Designing a nanobody against a clostridial ClpX-type ZB domain

The target was a ClpX-type ZB domain-containing protein from Clostridia.

Target sequence: MPHCKKCGRPLEPIEIALTKKLINRASTEYMCLTCLSDFFKVSEQLLLDKAEEFRKQGCGLFTSFPQ

Starting nanobody, numbered sequentially along the chain: QVQLQESGGGLVQPGGSLRLSCAASGLISSIKLMGWFRQAPGKEREFVAMINLILGITDYADSVKGRFTISRDNGKNTVYLQMDSLKPEDTAVYYCAAGNPRVARRDFDGEADSWGQGTQVTVSS

Predicted starting complex, target first:
């Protein structure tokens, strides 16, 4: 049950996938969507839109979980 | 195992423009950041500009904001630094850098994984 490195809240699979894609695929520390948004200074919606783009392109980080 | 090849440096008069290019090859799927640093004689290497290749966000040193623009080539890992309104203070060796963000910091933090050999930019009357 992974938790956000920054704020400590439990993580959804998409947040783990986004951390791995945007920072390091081998990372064992992850951030929630809100903290990623803050970290990169972009909206949460932009991050979700990027995740959907990666999923449609067949990126395994985003296609290996139902949601 | 990323190789960086810079080009576009040269001699230019104050107020002039130059465009630097940096082409990345090798294990390019492993890099998420590309950017530029510069080093003037007798000074420490300083950050100039950065682009996040995944998100498309950019950042600039205050000393170059509004004069320099970093951009990238669609479909290739080539980045450009358009330098306008050049000043003698911009005289330096410009280095391309490639790397990845860390959980503690979204930019290079002086930990670029790869560096080019540098290209000289001289702004002189």

All structures and outcomes described here were computed, and none has been tested by experiment.

The first trial combined K32I in the binder's CDR1 with P101A in CDR3. K32 had rested against target K21, L22 and I23 and hydrogen-bonded to the I23 backbone, while P101 lay on target I23 and F40. The pair was predicted to be deleterious, and the starting design remained the parent, the best design so far on which each trial was built. The variant had no reliable docked position. Losing a hydrogen bond and part of a nonpolar contact could each have contributed.

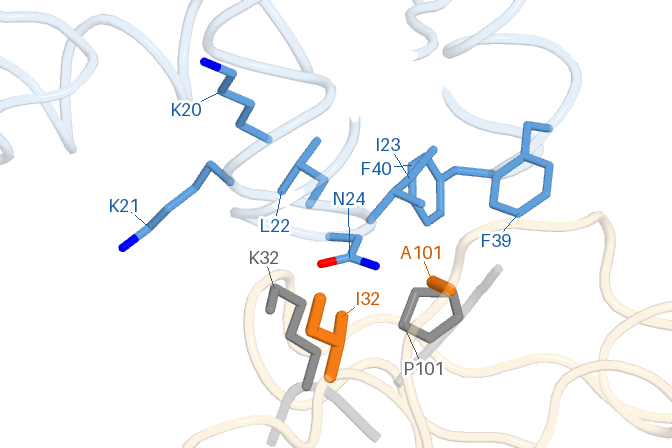
K32I and P101A near target K21, L22, I23 and F40, with old side chains in gray, new ones in orange and target residues in blue. Only one of the repeated predictions is pictured each time, with dashes for its possible hydrogen bonds; some don't hold up in repeat predictions, and the text doesn't count them.

Trial 2 made K32I alone, replacing the lysine that bonded to the target's I23 backbone. This variant was expected to be a weaker binder than the parent and could not be placed with confidence. Isoleucine has no side-chain donor, so the starting interface may have depended on that bond.

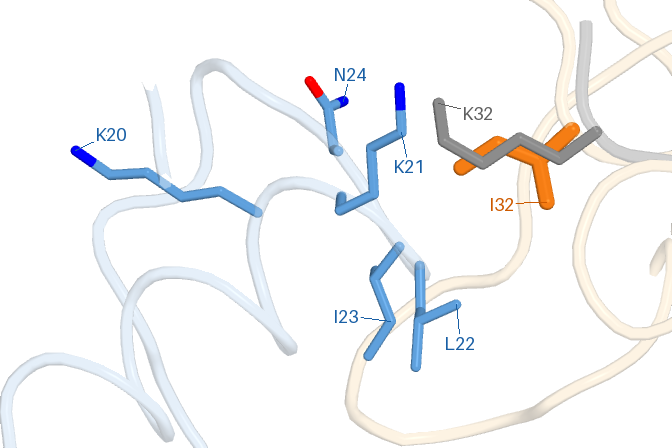
K32I beside target residues K20 to N24.

In trial 3, R106F replaced a CDR3 arginine that lay against target F39 and F40, close to the like charge of target K41. The modelled interaction got weaker, and no dependable complex emerged. Removing a repulsion and adding a ring beside two phenylalanines looks reasonable on paper, and the contacts did not explain the result.

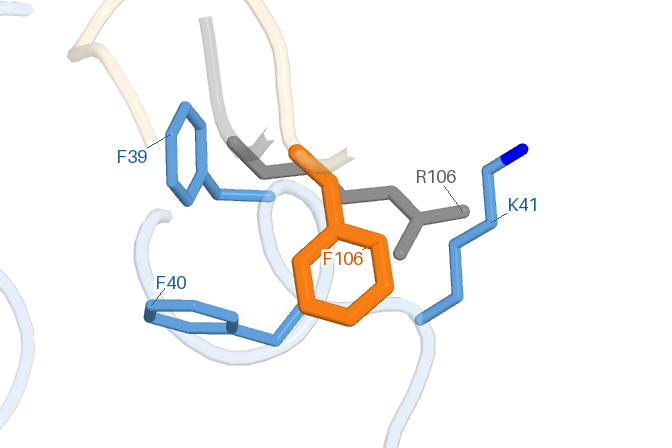
R106F with target F39, F40 and K41.

Trial 4 tested N100G, at a CDR3 position that only grazed target I23. The result was a predicted loss, with the binder's placement uncertain. Since little direct contact was at stake, glycine may instead have made the loop too flexible.

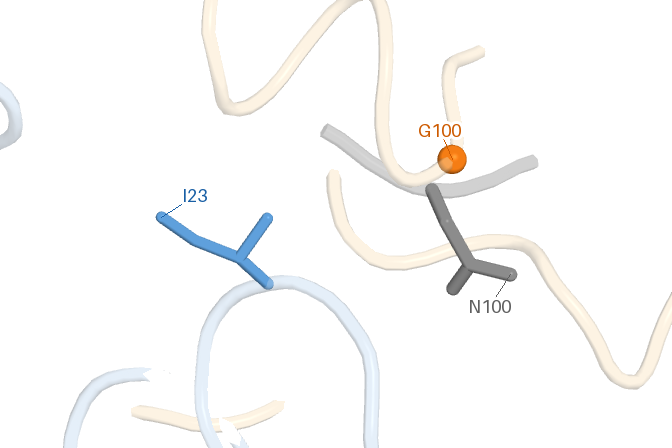
N100G next to target I23.

Trial 5 paired N52H in CDR2 with V103Y in CDR3. N52 had hardly reached target F40, and V103 had lain on target I23. The variant was expected to be a much stronger binder and became the parent. H52 hydrogen-bonded to the target's L22 backbone and packed against L22 and F40. Y103 spread across target T19, I23, E29 and M31, with hydrogen bonds to S27 and the E29 backbone. Binder I54 also gained contact with target K21, and P101 with target F39. Both new rings offered a broad surface together with a polar group, which probably suited a site where nonpolar side chains lie beside exposed backbone. Their separate contributions were not tested.

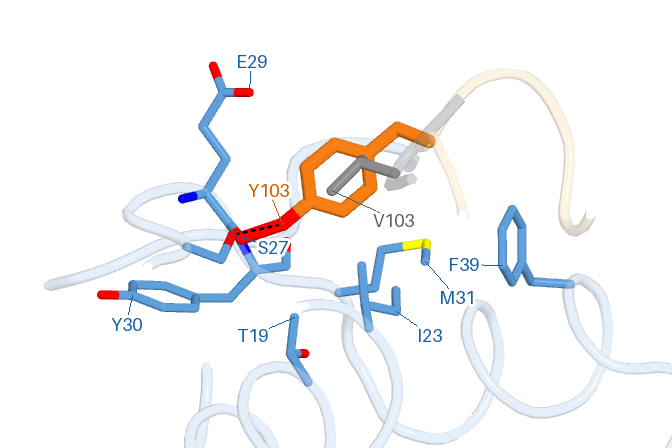
V103Y among target T19, I23, S27, E29 and M31.

Trial 6 introduced K32D and P101I. In the new parent, K32 lay along target K21, L22 and I23 and bonded to the K21 backbone, and P101 touched target I23, F39 and F40. A large loss was predicted, with no credible binding arrangement. Aspartate cannot donate to a backbone carbonyl as lysine can, and the branched isoleucine may have reshaped CDR3.

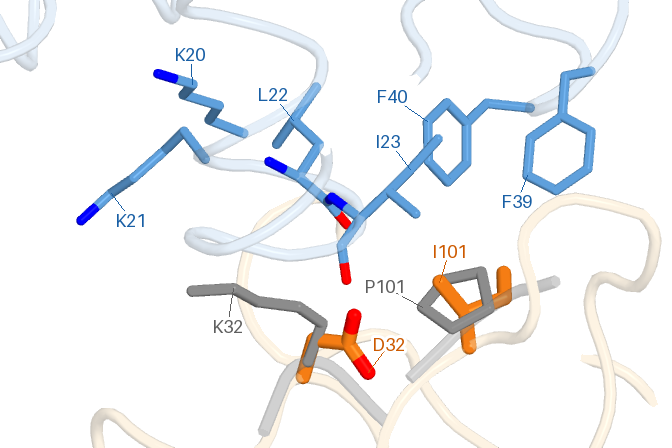
P101I and K32D with target K21, L22, I23, F39 and F40.

Trial 7 combined L55I in CDR2 with Y103F and R105E in CDR3. L55 sat on target L22 and F40, Y103 bonded to target S27 and E29, and R105 brushed target F39. Together they were predicted to be deleterious. I55 kept the same partners and E105 stayed peripheral. F103 retained the tyrosine's packing, reached target K5 and formed a backbone hydrogen bond with target K6, but the bonds to S27 and E29 were gone. The missing hydroxyl was a plausible cause, though it was not isolated.

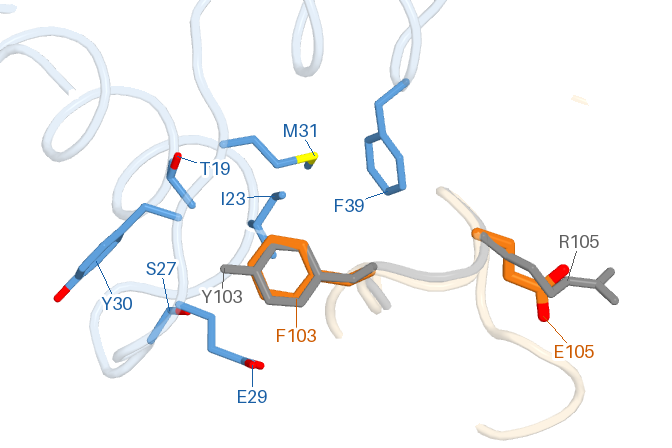
Y103F and R105E with target T19, I23, S27, E29, M31 and F39.

Trial 8 made the single substitution R102Y, at a CDR3 residue in marginal contact with target F39. The modelled interaction weakened. Y102 found no consistent partner, and the binder shifted on the target. Binder D107 now bonded to target K5 and K6 and binder F108 lay on target I23, but P101 left target F39. The new contacts apparently did not make up for the displacement.

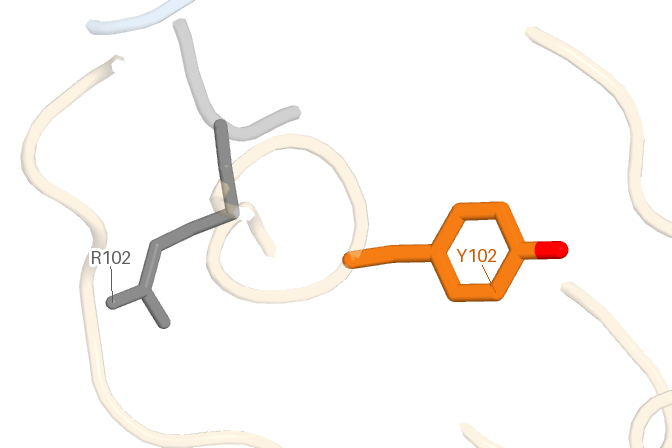
R102Y, with the old binder laid onto the new pose and no target residue near enough to draw.

Trial 9 changed two CDR2 neighbours through I54L and L55F. I54 had contacted target K21, L22 and F54, and L55 had covered target L22 and F40. The pair was predicted to be strongly deleterious and left the complex poorly defined. Both substitutions preserved hydrophobicity, which suggests that shape mattered here, perhaps because a ring at position 55 was too bulky.

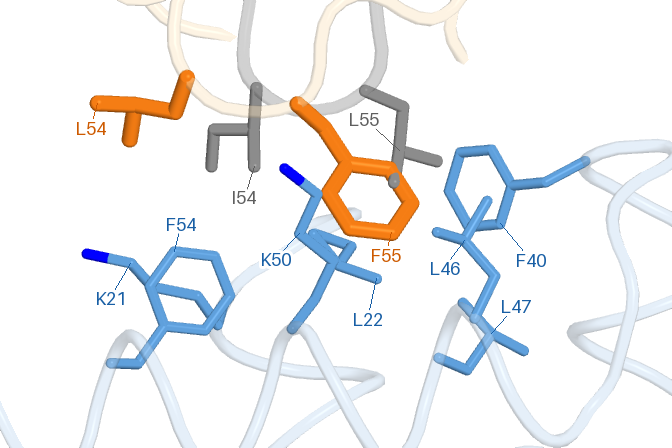
L55F and I54L facing target K21, L22, F40, K50 and F54.

Trial 10 brought N100S, P101H and R106L into CDR3. N100 had skimmed target I23 and N24, P101 had lain on I23, F39 and F40, and R106 had touched F39 near K41. The variant was expected to bind more weakly. The binder moved, S100 remained marginal, and L106 packed against target I23 and F39, while H101 held no steady contact. A larger, more polar residue may have fitted the proline's nonpolar site poorly.

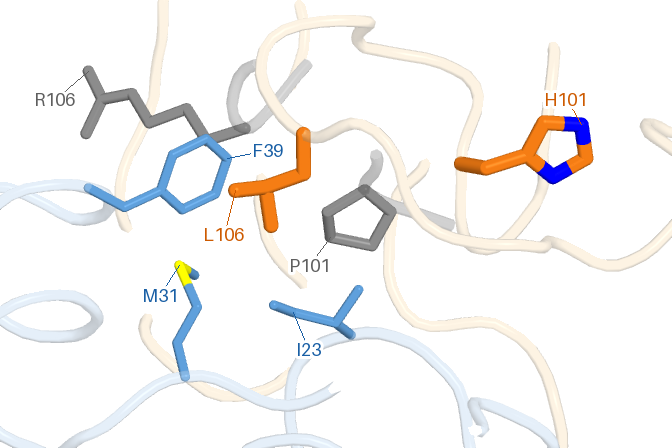
R106L and P101H near target I23, M31 and F39, with the old binder laid onto the new pose.

In trial 11, K32T accompanied R102Y, replacing the lysine bonded to the target's K21 backbone and the arginine at the edge of target F39. This gave a predicted loss. T32 scarcely reached target K21 and L22, Y102 again lacked a stable partner, and as the binder shifted, P101 came away from target I23 and F39. The movement resembled trial 8, so the shorter threonine need not have been the cause.

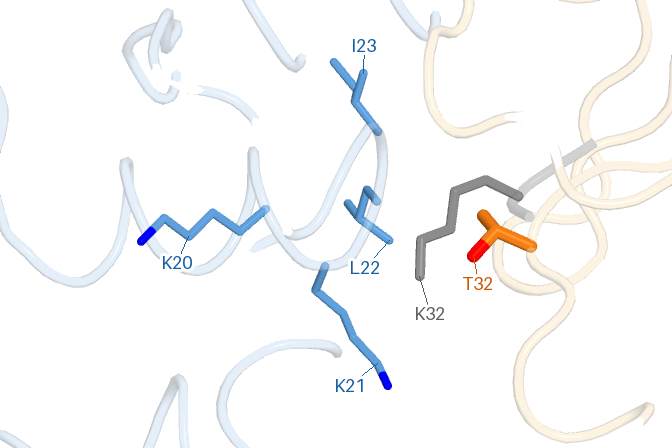
K32T alongside target K20, K21, L22 and I23.

Trial 12 combined I54D, P101A and R102Y. I54 had made nonpolar contacts with target K21, L22 and F54, P101 had occupied target I23, F39 and F40, and R102 had just reached F39. The set was predicted to be beneficial and was carried forward as the parent. D54 formed a salt bridge with target K21 and a backbone hydrogen bond to target K50, while still touching L22 and F54. A101 lay against target N24, and Y102 took over F39 and F40, its backbone bonding to that of target I23. Binder K32 lost its contacts with L22 and I23. An acid plausibly suited a site flanked by lysines, and removing the proline may have let the tyrosine settle where it previously could not. No single substitution could be given the credit.

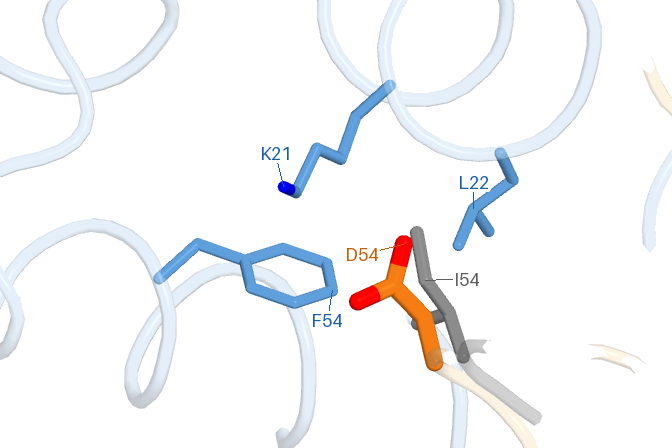
I54D with target K21, L22 and F54.

Trial 13 altered CDR2 with H52R, L55V and I57K. All three original residues touched target F40, with H52 also bonding to the L22 backbone and L55 reaching L22 and K50. The modelled interaction became far weaker, and the binder had no convincing position. Two added positive charges probably suited this nonpolar, lysine-bordered patch badly, and valine offered less surface than leucine.

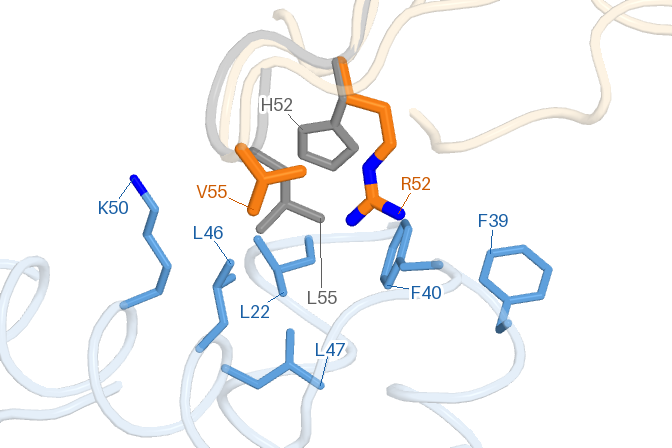
L55V and H52R near target L22, F39, F40 and K50, with the variant laid onto the earlier design's pose.

Trial 14 tested H52F and D54R, replacing the binder's hydrogen-bond partner for target L22 and its salt-bridge partner for target K21. The variant was expected to be a much weaker binder, and its docking was unreliable. Phenylalanine could not supply the histidine's bond, and arginine would have faced a like charge. Either could account for the result.

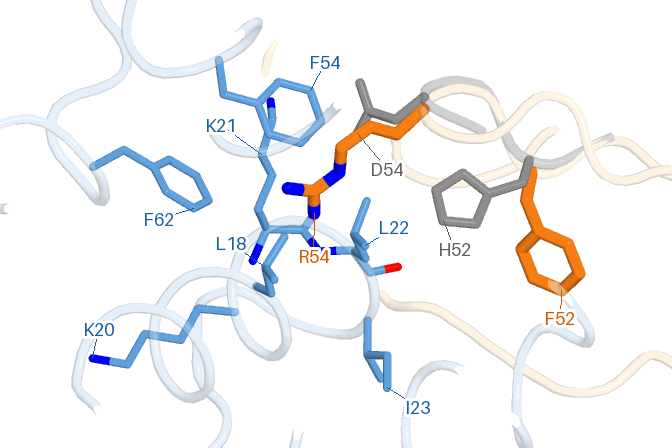
D54R and H52F near target K21, L22, I23 and F54, with the variant laid onto the earlier design's pose.

Trial 15 made L55W alone, where leucine nestled among target L22, F40 and K50. The substitution was predicted to be severely deleterious, with no well-defined complex. The indole was probably too large for the space between the target's helices.

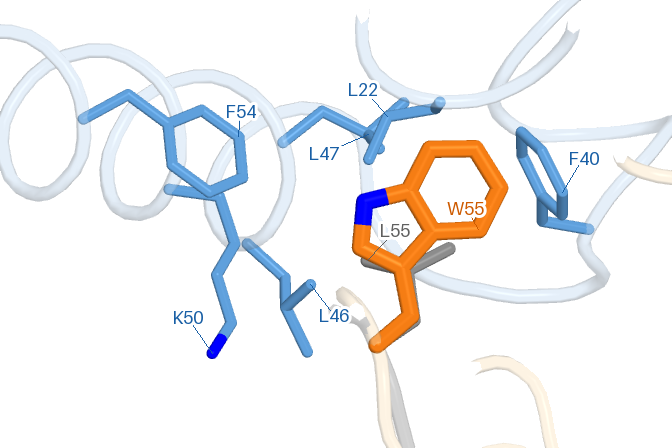
L55W near target L22, F40, L46, L47, K50 and F54, with the variant laid onto the earlier design's pose.

Trial 16 paired D54T with I57F. D54 had carried the salt bridge to target K21, and I57 had rested on target F40. The predicted loss was large, and the binder could not be positioned reliably. Threonine gave up the charge pairing, while the ring at position 57 may have crowded F40.

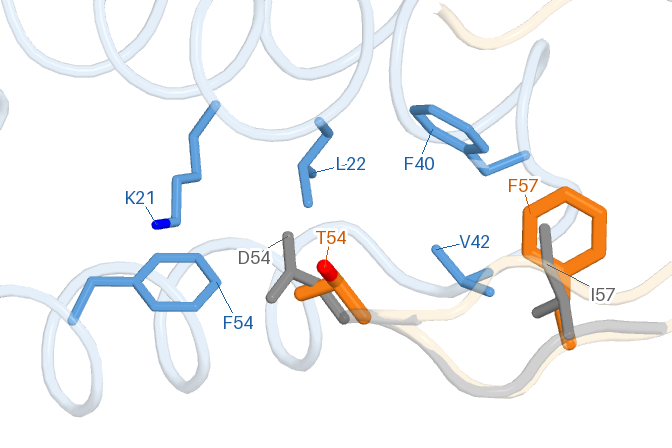
D54T and I57F with target K21, L22, F40, V42 and F54.

Trial 17 combined I57Y with Y102I. I57 touched target F40, and Y102 covered F39 and F40 while bonding to the I23 backbone. The modelled interaction got much weaker. Y57 stayed on F40, and binder K32 regained its bond to the target's K21 backbone. I102 kept the backbone bond and lay on I23 and F39, but did not reach F40. Reduced coverage of the phenylalanine pair was one likely cost, and an aromatic residue at position 57 may have been another.

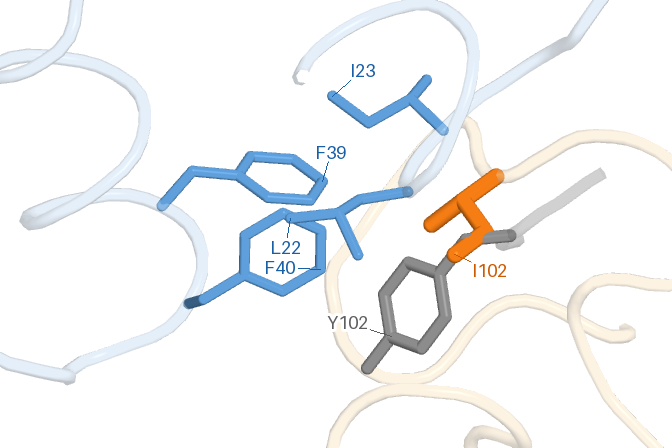
Y102I with target L22, I23, F39 and F40.

Trial 18 introduced L55A and A101F, at residues touching target L22, F40 and K50 and target N24, respectively. The pair was predicted to be highly deleterious, and no trustworthy arrangement was found. Alanine would have left much of the leucine's site empty, and phenylalanine may have obstructed the fit of CDR3.

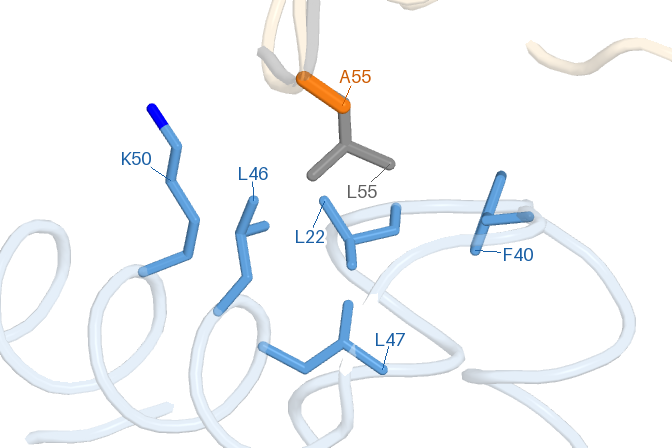
L55A near target L22, F40, L46, L47 and K50, with the variant laid onto the earlier design's pose.

Trial 19 returned to K32I, in a parent whose K32 touched only target K21. The result was a predicted gain, and the variant became the parent. I32 packed against target L22 and I23. In trial 2 the same substitution had removed a hydrogen bond, but here the lysine had none to lose, and H52 and Y102 already bonded to that stretch of target backbone. Isoleucine could therefore probably add nonpolar contact at little cost.

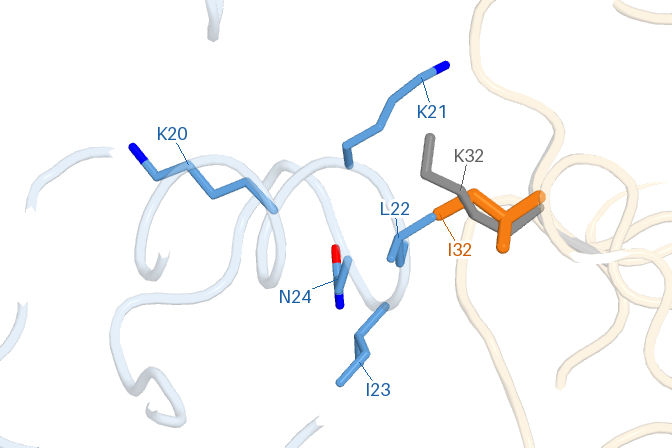
K32I with target K20, K21, L22, I23 and N24.

This was the best design overall, carrying K32I, N52H, I54D, P101A, R102Y and V103Y. Its interface was modelled with confidence, and it was expected to be a much stronger binder than the starting nanobody.

Final sequence: QVQLQESGGGLVQPGGSLRLSCAASGLISSIILMGWFRQAPGKEREFVAMIHLDLGITDYADSVKGRFTISRDNGKNTVYLQMDSLKPEDTAVYYCAAGNAYYARRDFDGEADSWGQGTQVTVSS

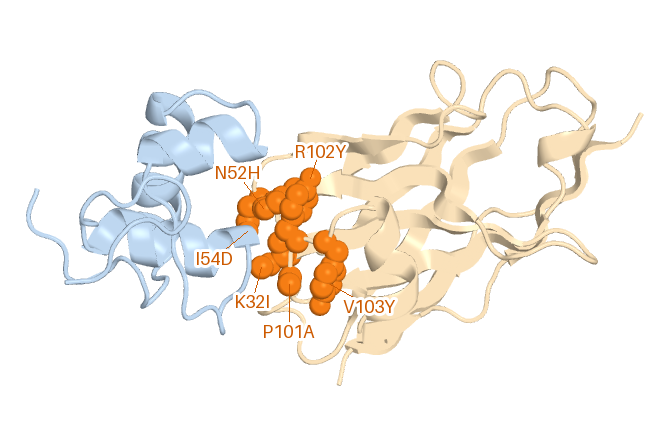
The final complex, with the target in pale blue, the binder in pale orange and side chains that differ from the start as orange spheres.

The predictions favored a binder that covered the target's helical residues L22, I23, F39 and F40 with closely fitting side chains while hydrogen-bonding to the nearby backbone. In CDR2, this meant histidine at 52 for the L22 backbone, aspartate at 54 for target K21, and medium-sized aliphatic residues, L55 and I57, on F40. In CDR3, it meant a small residue at 101 together with tyrosine at 102 across F39 and F40. Tyrosine at 103 arrived with the largest predicted gain, although it was not among the main contacts of the final model. In CDR1, isoleucine at 32 was favored once other residues supplied the backbone bonds.

The predictions disfavored tryptophan at 55, as well as combinations that otherwise replaced L55, put rings at 57, enlarged 101 or added positive charge to CDR2. The target's K21 and K50 bordered this site, and the framework residue R72 of the binder still lay close to the like charge of K50. Above all, the preferences depended on context: K32I and R102Y each gave a predicted loss when first tried alone, yet both belonged to the best design.